The target is a glycosyltransferase family 1 protein: MFEEKLDALAQMMAEHMAAPFPPGFRGLSIAGRDMVLLDADSYAYAAVVLEGPLEERRRAGLSRLTEAFEKVLPAIGDEYGAKYYTHVRDMAVLAAEIETLRDK

The starting nanobody, numbered sequentially along its chain, is: EVQLVESGGGVVQPGGSLRLSCAASGFIISRLYTYWYRQAAGIERELIASITRKGRTNYVDSVKGRFTISRDNSENTMYLQMNSLRAEDTGLYYCAALEIDLELLSGNFYWGQGTLVTVSS

Predicted structure:
Amino acid sequence: MFEEKLDALAQMMAEHMAAPFPPGFRGLSIAGRDMVLLDADSYAYAAVVLEGPLEERRRAGLSRLTEAFEKVLPAIGDEYGAKYYTHVRDMAVLAAEIETLRDK
Amino acid sequence: EVQLVESGGGVVQPGGSLRLSCAASGFIISRLYTYWYRQAAGIERELIASITRKGRTNYVDSVKGRFTISRDNSENTMYLQMNSLRAEDTGLYYCAALEIDLELLSGNFYWGQGTLVTVSS
Repeated sequence: MFEEKLDALAQMMAEHMAAPFPPGFRGLSIAGRDMVLLDADSYAYAAVVLEGPLEERRRAGLSRLTEAFEKVLPAIGDEYGAKYYTHVRDMAVLAAEIETLRDK
Repeated sequence: EVQLVESGGGVVQPGGSLRLSCAASGFIISRLYTYWYRQAAGIERELIASITRKGRTNYVDSVKGRFTISRDNSENTMYLQMNSLRAEDTGLYYCAALEIDLELLSGNFYWGQGTLVTVSS
């Protein structure tokens, strides 16, 4: 179960790398988030979680990042952009789920 | 400097087999998450197989039972054995790797240049 989630996270990251970055999103901010940084930060958290447990302060950062998508996703009008960032959100949520399992 | 170089592509008849190679330099391949992708004309690049650092493999349904991803650590090379090839398998095949740097808290993703596989009678 735990290792299956790690394998799923690695798979989602590989799928993410096959998807082109949405046109027009460089330099765009939505709900207070730079869209390039939101993408890059989510990817970085996922990568670190694949290696091992996050430090406590980083877990709080990941939690805040997953919450940011609640405001960001409804504000994306572009169909492809919404699909792209939905996948990014799902990666971050899975990384957070793995970290929750590591605490128990 | 990390480089991934694919080889082994070519022309093959339906039902035939090919083995693709992905030679890594600049890193130890067993410390990486490694992947195979393919891209047919007019279609988005598709992830088709993956192998984790611990050796767990995953495949998309369209290649399960026909393709096998593996690694040879002594040659620092990843492979894709492709059997029972079909016309729809025609495309460019790319290897890729994910390197995680815990000190920089980053993941670096590397692509090969691609090798062409053509399945035709």

All structures and binding effects here are computed rather than measured, so however plausible they look, they remain predictions.

What does valine in place of Tyr33, in the nanobody's CDR1, do? It is predicted to leave the complex about as stable as before, so the start remains the baseline. Neither version docks reliably enough for contacts to be compared.

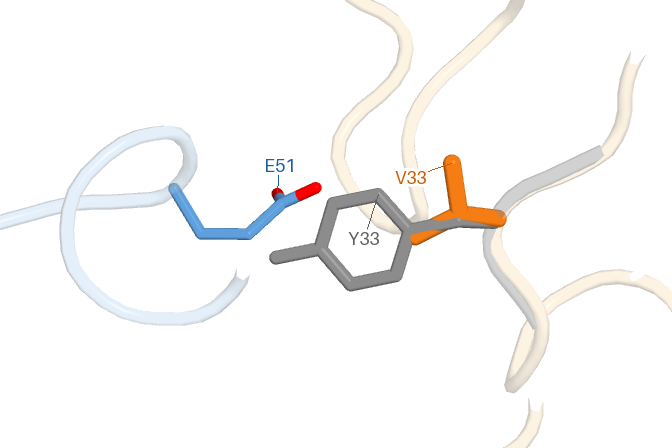
Valine in place of Tyr33 near target Glu51, with the old binder laid onto the new pose (old side chain gray, new orange, target residues blue). Throughout, dashed lines are the polar contacts of just the one model drawn; the discussion ignores those that don't recur across predictions.

How about methionine in place of Ile100 and valine in place of Ser106, both in CDR3? The pair is predicted to destabilize the complex and is dropped. With the binding mode still uncertain, contacts cannot say why.

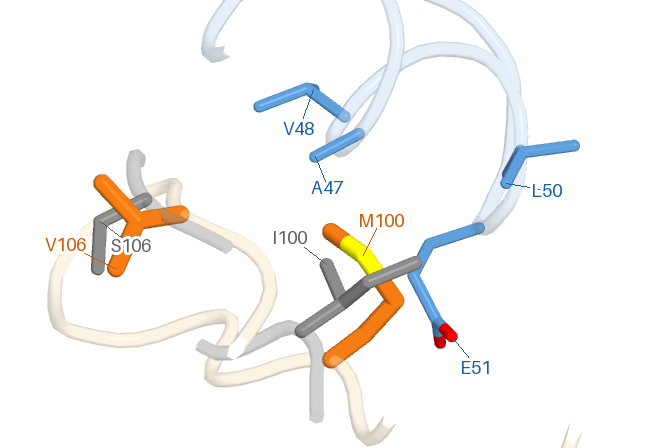
Methionine in place of Ile100 and valine in place of Ser106, with target Ala47, Val48, Leu50 and Glu51.

What happens with valine in place of Gly107, also in CDR3? This mutation is predicted to stabilize the complex and joins the baseline. The nanobody now takes a defined position, with Val107 against the target's Tyr43 and Ala47. A small hydrophobic side chain may give the loop a foothold on that helix.

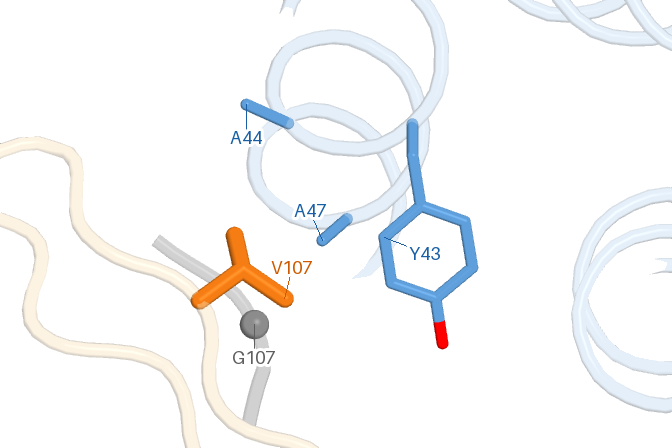
Valine in place of Gly107, with target Tyr43, Ala44 and Ala47.

What comes of glycine in place of Tyr33 plus threonine in place of Arg56, in CDR2? The prediction is a strongly destabilized complex, so neither stays. Tyr33 had rested on target Ala10 and Leu50 and hydrogen-bonded to the Leu50 backbone, while Arg56 formed a salt bridge with target Asp7. The variant has no reliable placement, and either loss could be responsible.

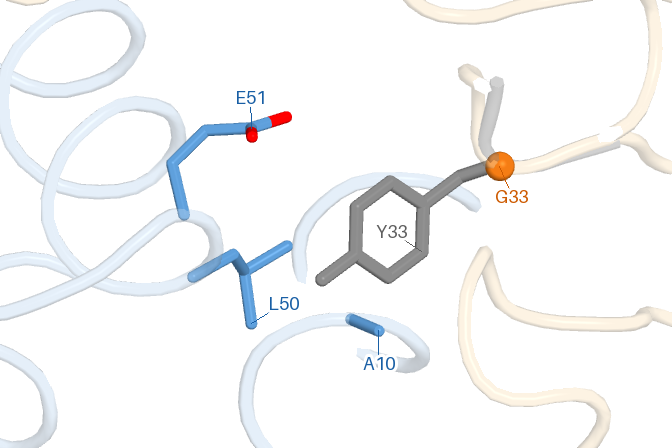
Glycine in place of Tyr33, laid onto the earlier pose, with target Ala10, Leu50 and Glu51.

And lysine in place of Arg56, alone? This is predicted to destabilize the complex, and arginine stays. The charge is preserved, yet the docking becomes uncertain. Arginine's longer reach and broad hydrogen-bonding group may suit target Asp7 better in this baseline.

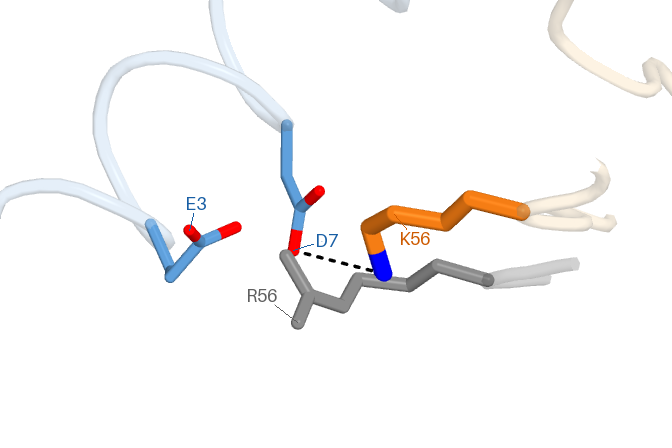
Lysine in place of Arg56, with target Glu3 and Asp7.

How does the nanobody fare with alanine in place of Tyr33 and leucine in place of Phe109, in CDR3? A large destabilization is predicted, and the baseline stands. The step removes one ring from target Ala10 and Leu50 and another from target Met17, leaving no dependable binding mode. Smaller side chains probably cover these surfaces poorly, though the two effects cannot be separated.

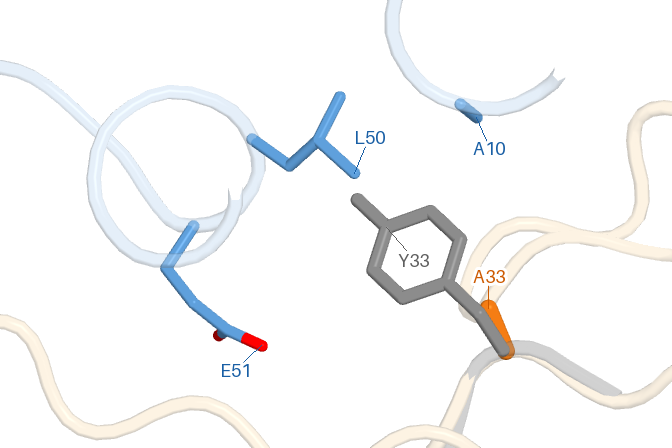
Alanine in place of Tyr33, laid onto the earlier pose, with target Ala10, Leu50 and Glu51.

What about histidine in place of Leu32, in CDR1, with phenylalanine in place of Leu105, in CDR3? Together they are predicted to stabilize the complex, and both carry forward. Leu105 touched target Val48 and Arg58; the larger ring keeps those and adds Ala44 and Tyr45. Position 32 has no consistent target contact either way. That makes the ring the likelier cause, although this step does not isolate it.

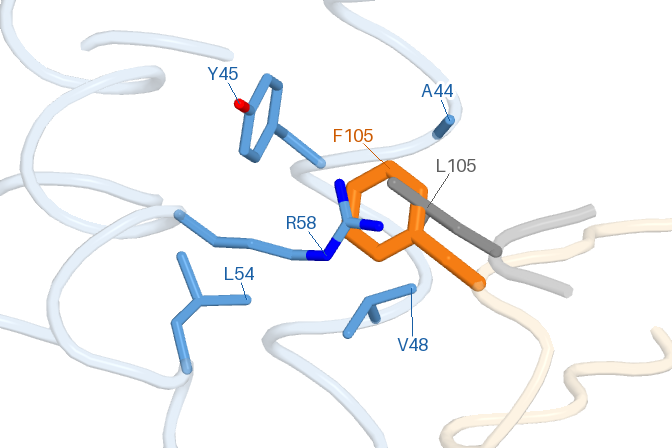
Phenylalanine in place of Leu105, with target Ala44, Tyr45, Val48, Leu54 and Arg58.

What follows from glutamine in place of Phe105 and glutamate in place of Val107? They are predicted to destabilize the complex sharply and are discarded. The old pair covered the target's Tyr43, Ala44, Tyr45, Ala47, Val48 and Arg58, whereas the variant finds no clear position. This largely nonpolar patch probably offers polar side chains little in return for shedding water.

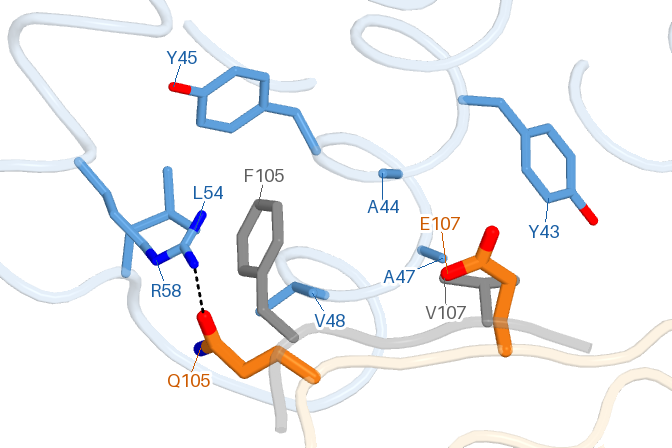
Glutamine in place of Phe105 and glutamate in place of Val107, with target Tyr43, Ala44, Tyr45, Ala47, Val48, Leu54 and Arg58.

How does CDR2 respond to methionine in place of Arg53 and tyrosine in place of Asn58? The complex is predicted to be destabilized, so neither is kept. Arg53 made a salt bridge with target Glu51 and a hydrogen bond to the target's Leu50 backbone; methionine merely rests against Glu51. Tyr58 meets target Gln11 more fully than asparagine did.

The nanobody also shifts. Its Tyr33 moves from target Ala10 to Met13 and Ala47, and its Tyr35 and Tyr37 lose contacts with target Ala14. The lost polar bonds may outweigh the added packing.

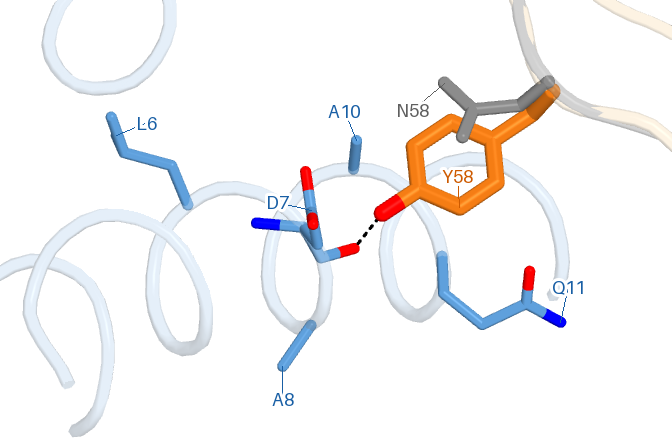
Tyrosine in place of Asn58, the old binder laid onto the new pose, with target Leu6, Asp7, Ala8, Ala10 and Gln11.

What is the effect of valine in place of Ile100? Predicted stability hardly changes, and isoleucine stays. Both branched side chains lie against target Ala47, Val48 and Glu51, so the extra carbon seems dispensable.

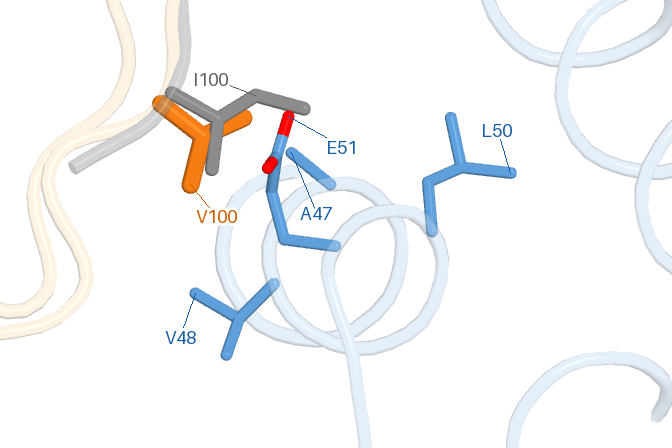
Valine in place of Ile100, with target Ala47, Val48, Leu50 and Glu51.

What does glycine in place of Val107 do now? The reversal is predicted to stabilize the complex and enters the baseline. Valine sat on target Tyr43, Ala44 and Ala47, while glycine only grazes Tyr43 and Ala47. The nanobody's Leu98 leaves target Tyr43, but its Phe105 reaches target Leu54. Perhaps, with phenylalanine anchoring the loop, flexibility is worth more than the foothold that helped earlier.

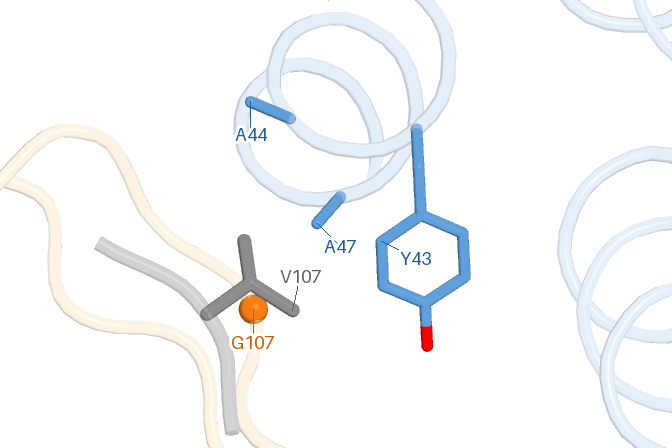
Glycine in place of Val107, with target Tyr43, Ala44 and Ala47.

How about isoleucine in place of Phe109? It is predicted to destabilize the complex severely, so phenylalanine remains. Both residues contact target Met17, and the variant even adds packing from nanobody Tyr35 to Met17 and from nanobody Arg56 to target Asp7. The contacts do not explain the loss, though the flat ring's shape may matter.

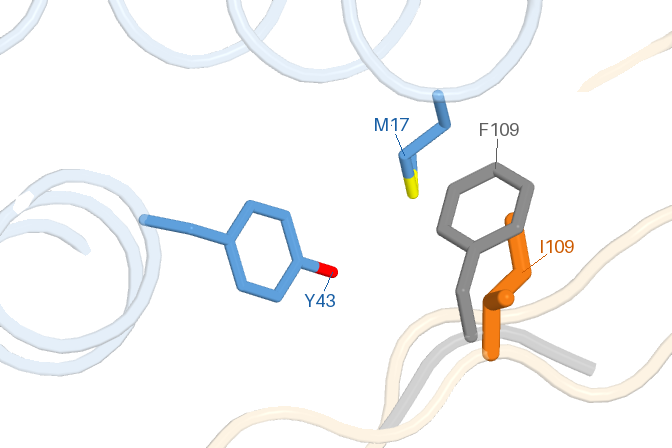
Isoleucine in place of Phe109, with target Met17 and Tyr43.

What happens with lysine in place of Asn58 and, in CDR3, valine in place of Leu102? This step is predicted to stabilize the complex, and both mutations are kept. Lysine lies against target Gln11, which asparagine only brushed, while valine preserves leucine's contacts with target Val48 and Glu51.

Elsewhere in the nanobody, Tyr35 gains a hydrogen bond to the target's Ala10 backbone and Leu47 meets target Glu15, although Phe105 leaves target Leu54. A closer fit along the helix bearing Gln11 may explain the gain, but neither mutation can take sole credit.

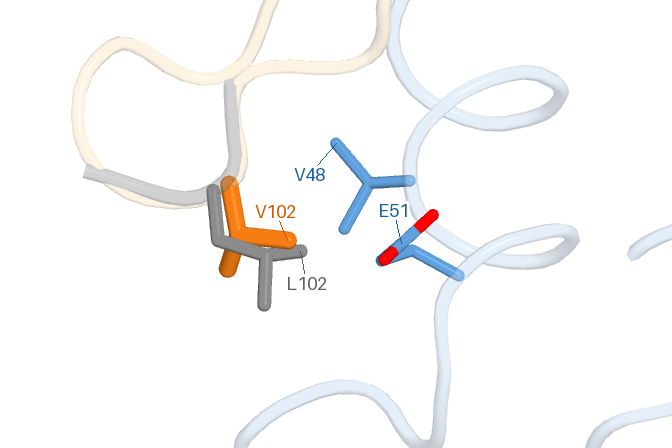
Valine in place of Leu102, with target Val48 and Glu51.

And histidine in place of Arg56, with isoleucine in place of Lys58? The modelled complex is about equally stable, so the baseline holds. Arginine's salt bridges with target Glu3 and Asp7 give way to a histidine hydrogen bond with Asp7. Isoleucine still covers target Gln11, and nanobody Lys54 gains packing against Glu3. Charge at 56 and 58 appears negotiable in this setting.

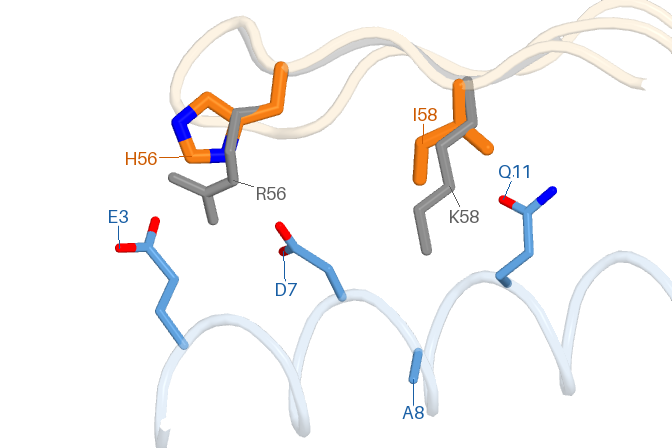
Histidine in place of Arg56 and isoleucine in place of Lys58, with target Glu3, Asp7, Ala8 and Gln11.

What does arginine in place of Ile100 bring? It is predicted to destabilize the complex and is set aside. A salt bridge with target Glu51 replaces packing across Ala47, Leu50 and Glu51. The nanobody's Arg53 also loses its bond to the Leu50 backbone, and its Val102 leaves target Val48. New contacts from nanobody Tyr33 to target Asp7 and nanobody Lys54 to target Glu3 apparently cannot make up for the lost fit.

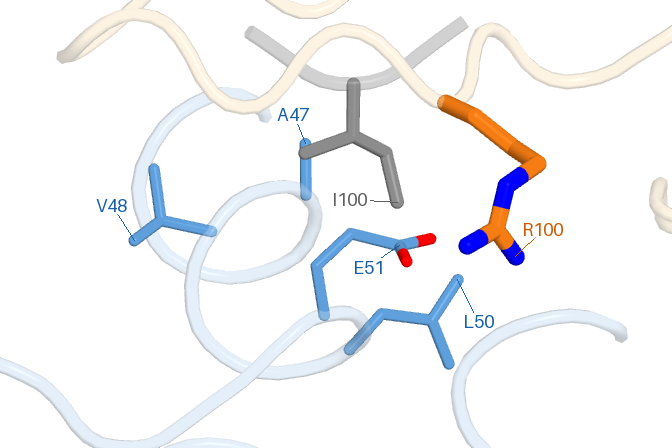
Arginine in place of Ile100, with target Ala47, Val48, Leu50 and Glu51.

How do tyrosine in place of Arg53 and histidine in place of Ile100 fare? A marked destabilization is predicted, and both are dropped. Tyr53 hydrogen-bonds to target Glu3, giving up arginine's bonds to Leu50 and Glu51. His100 touches only target Glu51, and nanobody Arg56 loses its salt bridge to Glu3. Loosening two holds on the same helix end could account for so large an effect.

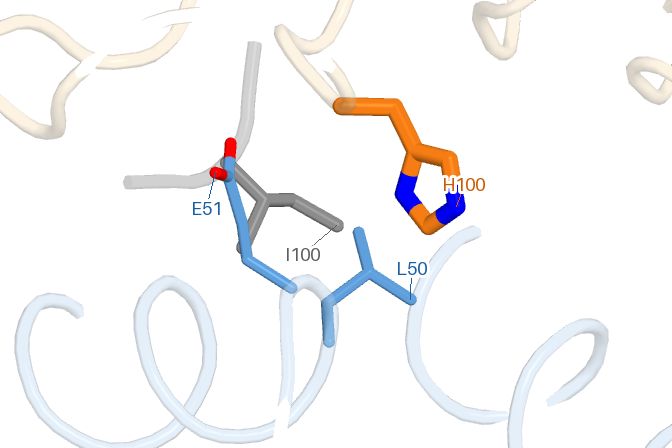
Histidine in place of Ile100, the old binder laid onto the new pose, with target Leu50 and Glu51.

What about arginine in place of Lys58, with valine in place of Ile100? Predicted stability is essentially unchanged, and the baseline stays. Arginine keeps target Gln11 and adds Asp7, while valine keeps target Ala47 and Glu51 and trades Leu50 for Val48. Each preserves its predecessor's chemistry, which may be why the pair is tolerated.

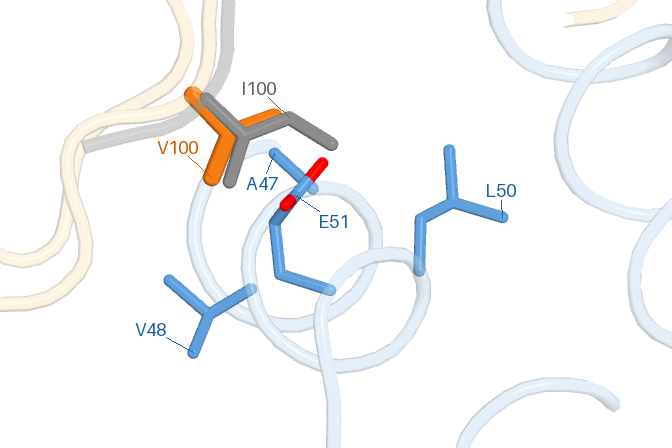
Valine in place of Ile100, with target Ala47, Val48, Leu50 and Glu51.

The best design overall differs from the start by His32, Lys58, Val102 and Phe105. Its complex is predicted to be far more stable, with moderate confidence in the modelled interface.

Its sequence is: EVQLVESGGGVVQPGGSLRLSCAASGFIISRHYTYWYRQAAGIERELIASITRKGRTKYVDSVKGRFTISRDNSENTMYLQMNSLRAEDTGLYYCAALEIDVELFSGNFYWGQGTLVTVSS

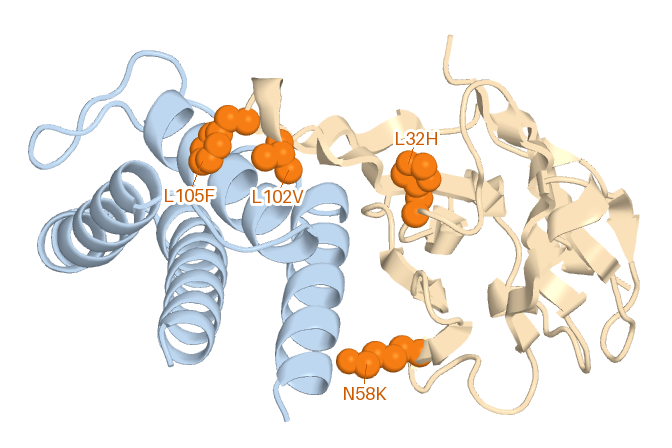
The whole final complex, target pale blue and binder pale orange, with side chains that differ from the start as orange spheres.

So what does this target want from a binder? The predictions favor a hydrophobic CDR3. That means phenylalanine at 105 against target Ala44, Tyr45, Val48 and Arg58, phenylalanine at 109 against target Ala14 and Met17, and compact branched residues at 100 and 102 along the target's stretch from Ala47 to Glu51. Once His32 and Phe105 are present, glycine is preferred to valine at 107.

Beside that core, the nanobody's Tyr33, Tyr35 and Tyr37 cover target Ala10, Ala14, Ala18 and Leu50, with the latter two tyrosines also hydrogen-bonding to backbone. In CDR2, Arg53 pairs with target Glu51, while Lys54 and Arg56 face the target's acidic Glu3 and Asp7. Position 58 accepts several side chains that reach target Gln11.

The predictions argue against arginine at 100, isoleucine at 109 and lysine at 56, although histidine at 56 is tolerated alongside Ile58. Paired mutations also suggest, less directly, avoiding polar residues at 105 and 107, tiny residues at 33, and the loss of Arg53.